# Designing a minibinder for a glycerol uptake operon antiterminator-related protein

Our target was a bacterial glycerol uptake operon antiterminator-related protein.

Target sequence: MRVIASPLLKGIIASLWEFTDPEYIPVDTVFILTSTLTRLPCEVEACHAAGKRVFVDMDFVEGLSEGKAAIEFLRSIGVDGLISVKLSNFHYAKKIGMPFVLRVFALDSRAVEKAYNQVKSNGVDIVEILPGCASLKVGKMFKALGINVITGGLVTTGQEAKKLLQIVDAISTSARNLWTKEEF

Starting binder: DEDEREEQLIELFAAMVEIGRELDARFDDVDDDNEDAKARLGRRSKRFRRLALRVFDNFDGEQAERILRMLRRLLREVKAFSDDDDDDDD

This is the structural model for those sequences.
């Protein structure tokens, strides 16, 4: 076995389109996909009180500006990591030591090639490939960079999740039936 | 049923591919120092990402036709984009 650093994100991640009481979420990591400036601090606190790590999609927090101030605000309320489609957010997050997930839309071969080149040339260390089925084809390509690879989007069955976890490190899913699956 | 869901997703993905290509082309054409045009184009990109994430993270087959219409409208708006400072808020 070659020595590879354990990935920060692994297994099943609960992605929340609508906030759910974290006490009822049976997995350790939560992605908050949408929120508002006024609700988010309480949602982060609730996640921590339930023993969860919480990552936030900073692109979809209503009322939150963009840029460094937004990242600093998210750090100040205790967010454990950031999610964004914008590479500029990665550079500042890395500077201040915040984990950062770059979301990649793998819709066609041109989009995949562009994203792959951006990840490689900028040293991005965590990516989420969307939709999940695209990772069956391109997940190994991103894993070959030696980075943490998450996939998500339209992953609703345990069979697909099990197959994907043989290729990538983690699956983010809003499908509650996958949160309670005991074996992958 | 599963065939109807697959057909809906095929149409949605085709629209999303086109929008992504058009957005890339428009971002390539905008002058680096035109912050207003970049911001306005960025709003279209954000609408695209929101719709794409509804499909990926919260797909509802009963809303698929509505989402497709929204994507097709967005595609027209991206194709019509000009860096001439038009205010194209949706």

Every structure and outcome here came from computation, not from experiment.

## Around the target's Leu107 and Trp17

We began with F13H+R50Y. In binder helix 1, Phe13 rested on the target's Pro131 and Leu154, and in helix 2, Arg50 lay against target Phe60. Compared with the starting design, this mutant was predicted to be better, and both swaps were kept. His13 hydrogen-bonded to the backbone of target Leu107, while Tyr50 reached target Trp17 as well as Phe60. Either the hydrogen bond or the aromatic packing could have helped.

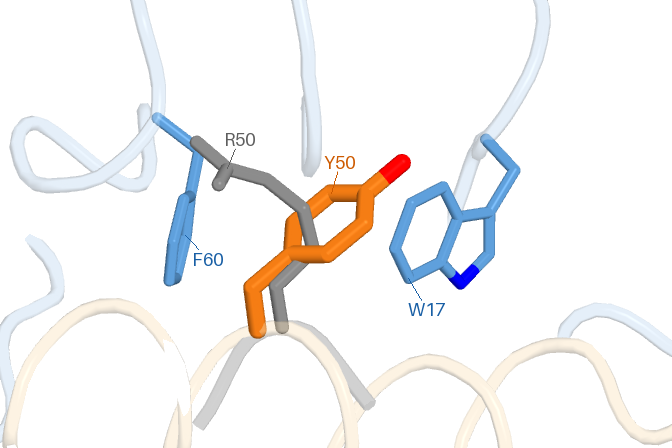
R50Y beside target Trp17 and Phe60, with the old side chain gray, the new one orange and the target's residues blue. Dashes in these pictures mark polar contacts in a single prediction; only those that persist from model to model count as bonds in the text.

Next came M16I, at a binder methionine that touched target Leu107. In silico, this swap lowered affinity sharply, and it was dropped. Ile16 still met Leu107, but the His13 hydrogen bond disappeared, as did a salt bridge from binder Asp57 to target Arg103. Isoleucine branches close to the backbone and may have shifted how the helix sat.

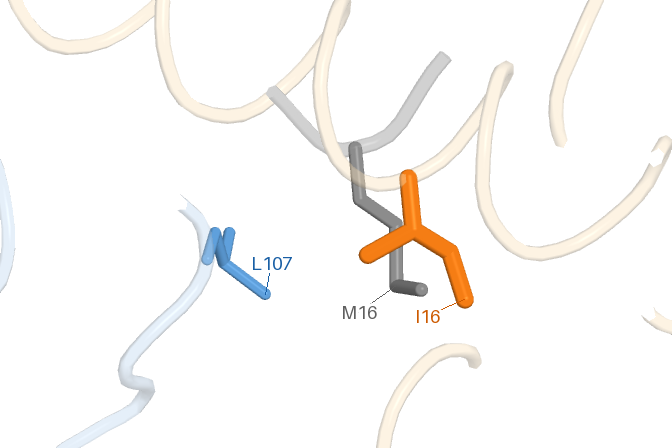
M16I beside target Leu107.

Binder Phe56 nestled among the target's Phe105, Leu107, Leu130, Pro131 and Leu154. The binder was modified here through F56L, and its predicted affinity held steady, so Phe56 stayed. Leucine gave up packing against Leu107 and Leu154 but kept the rest, including a backbone-to-backbone hydrogen bond with Leu154. Apparently a smaller hydrophobic side chain sufficed.

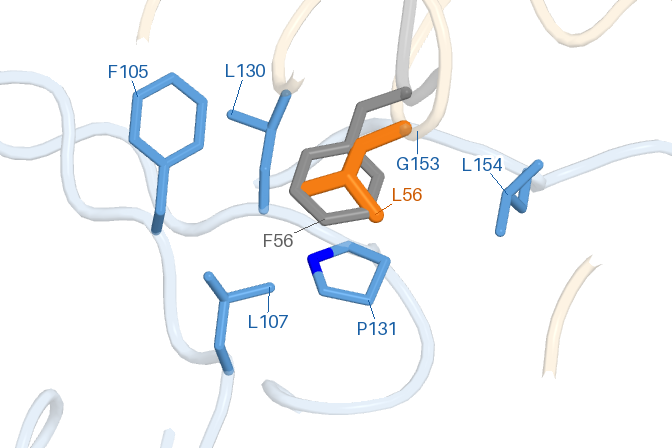
F56L among target Phe105, Leu107, Leu130, Pro131 and Leu154.

N58M changed a binder loop residue that leaned on target Trp17. Against the best design so far, the prediction came out equivalent, and the swap was set aside. Methionine touched the same tryptophan and found no new partner, which may be why its greasier side chain brought no gain.

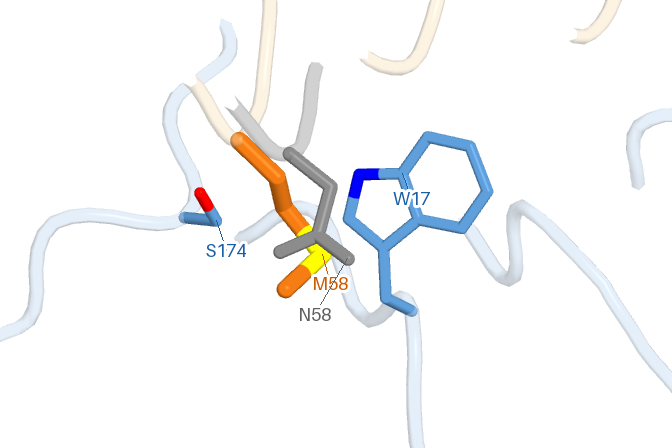
N58M near target Trp17 and Ser174.

Then came A52M+R54Q in binder helix 2, where Ala52 touched target Phe105 and Arg54 touched target Trp17. In silico, the pair raised affinity, and this became the best design so far. Met52 spanned the target's Phe105 and Leu107, while Gln54 stayed on Trp17. Fuller coverage of that hydrophobic patch was a plausible reason, though neither swap was tested alone.

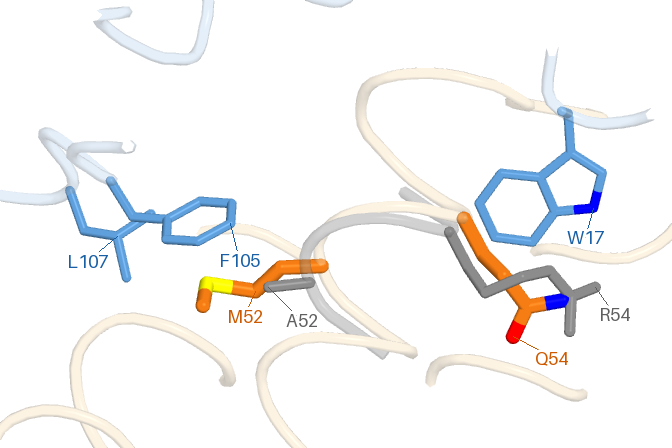
A52M+R54Q with target Trp17, Phe105 and Leu107.

Y50K+E77K replaced binder Tyr50, which lay against the target's Trp17 and Phe60, and Glu77 in binder helix 3, which had no lasting contact with the target. With these swaps, predicted affinity fell steeply, and both were discarded. Lys50 held on to Phe60 but lost Trp17, and Lys77 found no regular partner. The missing aromatic ring was the likelier cause, although the charge reversal could have contributed.

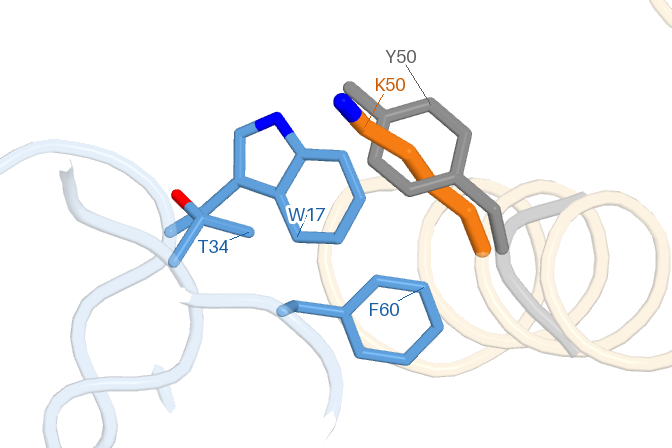
Y50K near target Trp17, Thr34 and Phe60.

## Near the target's Arg110, Lys114 and Arg103

In D24T+N58M, the binder residues replaced were Asp24, salt-bridged to target Arg110 and Lys114, and Asn58, on target Trp17. Relative to the best design so far, the mutant was predicted to be worse, and it was not kept. Thr24 only grazed Arg110, and Met58 left Trp17 to brush target Ser174. Because N58M alone had been neutral in an earlier design, suspicion fell mainly on the lost salt bridges.

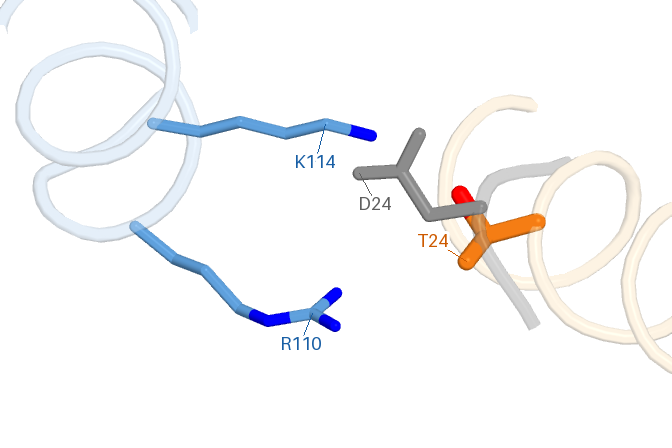
D24T beside target Arg110 and Lys114.

What about D57F? Binder Asp57 touched target Leu33, formed a salt bridge with target Arg103, and hydrogen-bonded through its backbone to target Ser174. In silico, the swap raised affinity, and it was carried forward. Phe57 gave up the salt bridge but kept the backbone bond, and its ring settled among the target's Ser15, Leu33, Leu130, Gly152, Gly153, Ser172 and Ser174. Filling this pocket was probably worth more than the ion pair, since burying a carboxylate means stripping away its water.

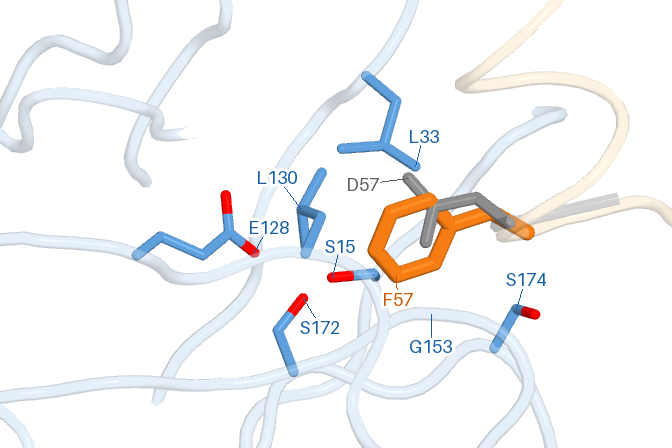
D57F among target Ser15, Leu33, Leu130, Gly153, Ser172 and Ser174.

## Around the target's Asp108, Phe60 and Thr156

V17E+R49Q involved both binding helices. Binder Val17 touched the target's Leu107 and Asp108, while binder Arg49 paired with target Asp59 and lay along target Phe60, Val85 and Phe105. With the binder so modified, predicted affinity held steady, and neither swap stayed. Glu17 kept its packing despite the like charge of Asp108, and Gln49 kept its packing without the salt bridge, suggesting that this bridge was dispensable.

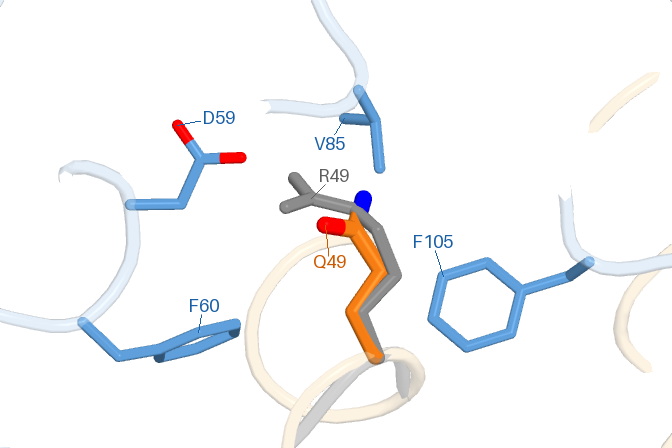
R49Q with target Asp59, Phe60, Val85 and Phe105.

L53M+N58E altered binder Leu53, which contacted the target's Trp17, Phe60, Arg103 and Phe105, and binder Asn58, also on Trp17. This mutant and the best design so far were computed to be about equal, so nothing changed. Met53 traded Phe60 for target Leu33 and Leu130. Glu58 remained on Trp17 but sat near the negative charge of target Glu18. Gains and losses may have cancelled.

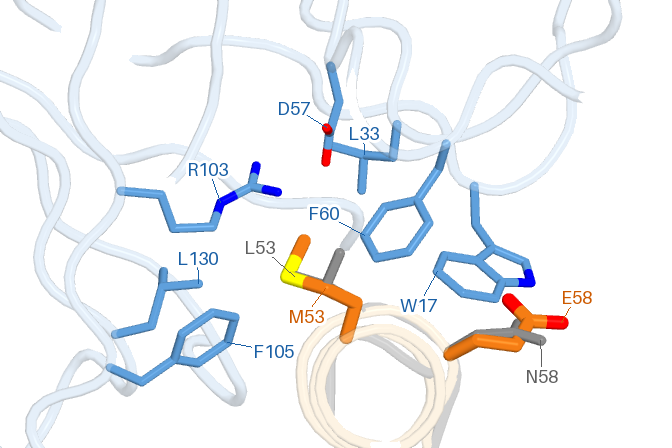
L53M+N58E with target Trp17, Leu33, Phe60, Arg103, Phe105 and Leu130.

R5H took us to the start of binder helix 1, where Arg5 only skimmed the target's Leu154 and Thr156. In silico, affinity was essentially unaltered, and Arg5 stayed. His5 made no persistent contact, so there was probably little to lose at this position.

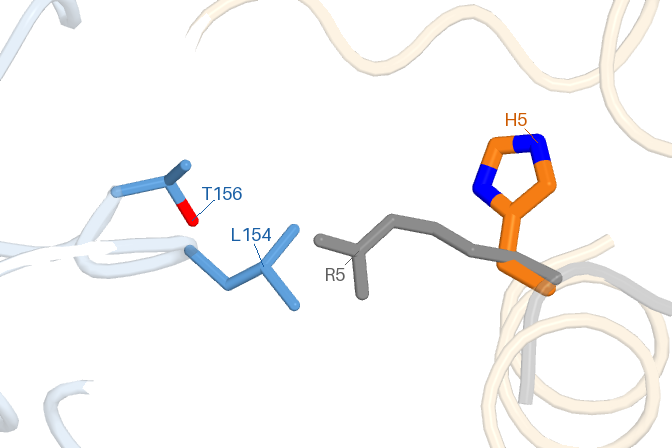
R5H near target Leu154 and Thr156.

Next was R21E+K46Q. Binder Arg21 formed a salt bridge with target Asp108 but also sat near target Arg110. Binder Lys46 touched target Phe60 and hydrogen-bonded to the backbone of target Asp59. Through these swaps, modelled affinity stayed level, and they were left behind. Gln46 reproduced the lysine's contacts, while Glu21 faced a like charge in Asp108. Relief from the repulsion with Arg110 may have offset that cost.

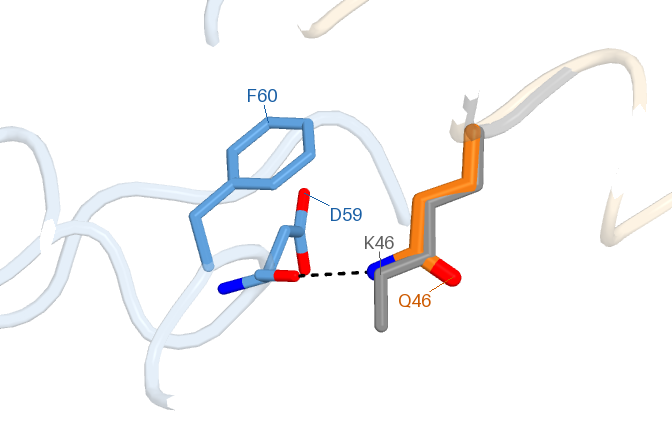
K46Q beside target Asp59 and Phe60.

## Binder helix 1 and the loop after helix 2

V17T returned to the binder valine lying on target Leu107 and Asp108. Beside the best design so far, it was predicted to be equivalent, and valine was retained. Thr17 touched only Asp108, and binder Asp24 lost its bridge to target Arg110. Threonine's similar shape seemed adequate beside a polar neighbour.

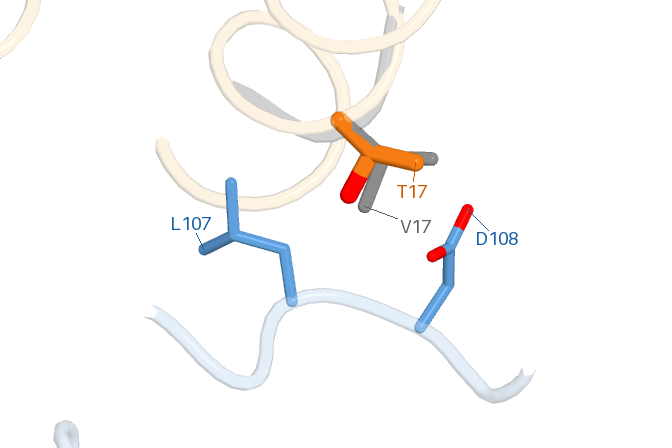
V17T beside target Leu107 and Asp108.

M16V+N58Y replaced binder Met16, on target Leu107, and binder Asn58, on target Trp17. In silico, the pair lowered affinity greatly, and it was rejected. Tyr58 kept Trp17 and even added a hydrogen bond to target Glu18. Val16 still touched Leu107, yet binder His13 lost its hydrogen bond there, just as with M16I. That echo pointed to branching at position 16, although this mutant did not isolate it.

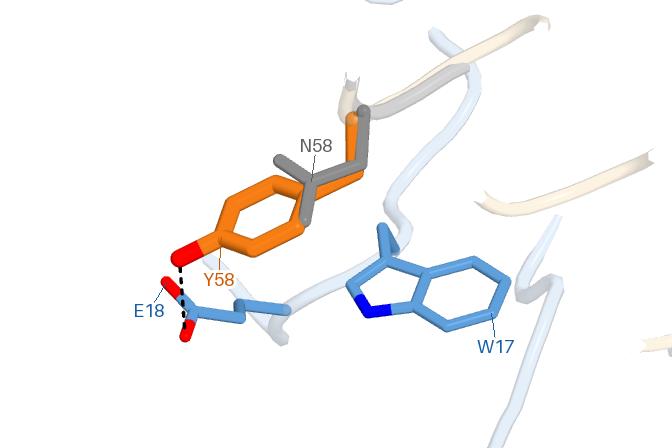
N58Y beside target Trp17 and Glu18.

G20D added a side chain where binder Gly20 had scarcely reached target Arg110. With this modification, predicted affinity held steady, and glycine stayed. Asp20 lay against target Leu107 and formed a salt bridge with Arg110, but it also approached target Asp108, so attraction and repulsion perhaps balanced.

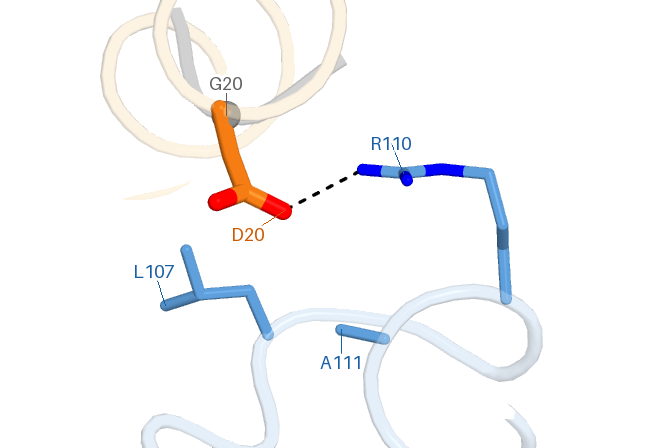
G20D with target Leu107, Arg110 and Ala111.

## The whole interface

The best design overall carried F13H+R50Y+A52M+R54Q+D57F. It was predicted to be far better than the starting binder, and its interface was modelled with confidence.

Final binder: DEDEREEQLIELHAAMVEIGRELDARFDDVDDDNEDAKARLGRRSKRFRYLMLQVFFNFDGEQAERILRMLRRLLREVKAFSDDDDDDDD

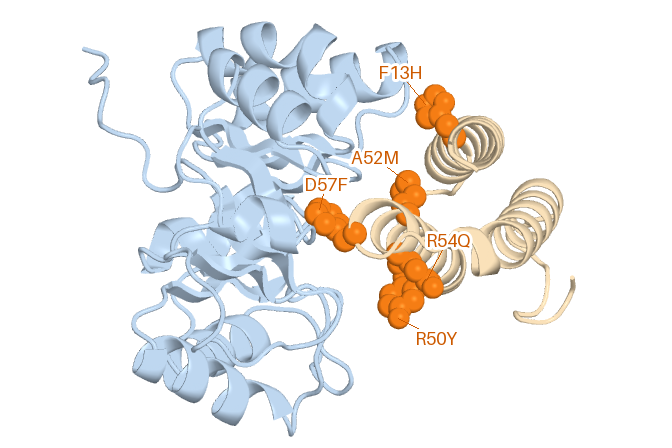
The final complex, with the target pale blue, the binder pale orange and the side chains that differ from the start as orange spheres.

So what did this target want from a binder? The predictions favored hydrophobic and aromatic side chains along binder helix 2. The clearest case was Phe57, in the pocket by target Leu33 and Leu130. Tyr50 across target Trp17 and Phe60, and Met52 across target Phe105 and Leu107, were favored too, though each arrived with another swap. Binder Leu53 and Phe56 sat at the centre and tolerated methionine and leucine, respectively.

On binder helix 1, the predictions favored an unbranched methionine at 16 and, less certainly, a histidine at 13 bonding to the target's backbone and an aspartate at 24 facing target Arg110 and Lys114. The swaps tried at binder positions 5, 17, 20, 21, 46, 49 and 58 brought no predicted gain. The thing to avoid was isoleucine at 16 and, judging from paired swaps, probably also valine there, lysine at 50 and the loss of the negative charge at 24.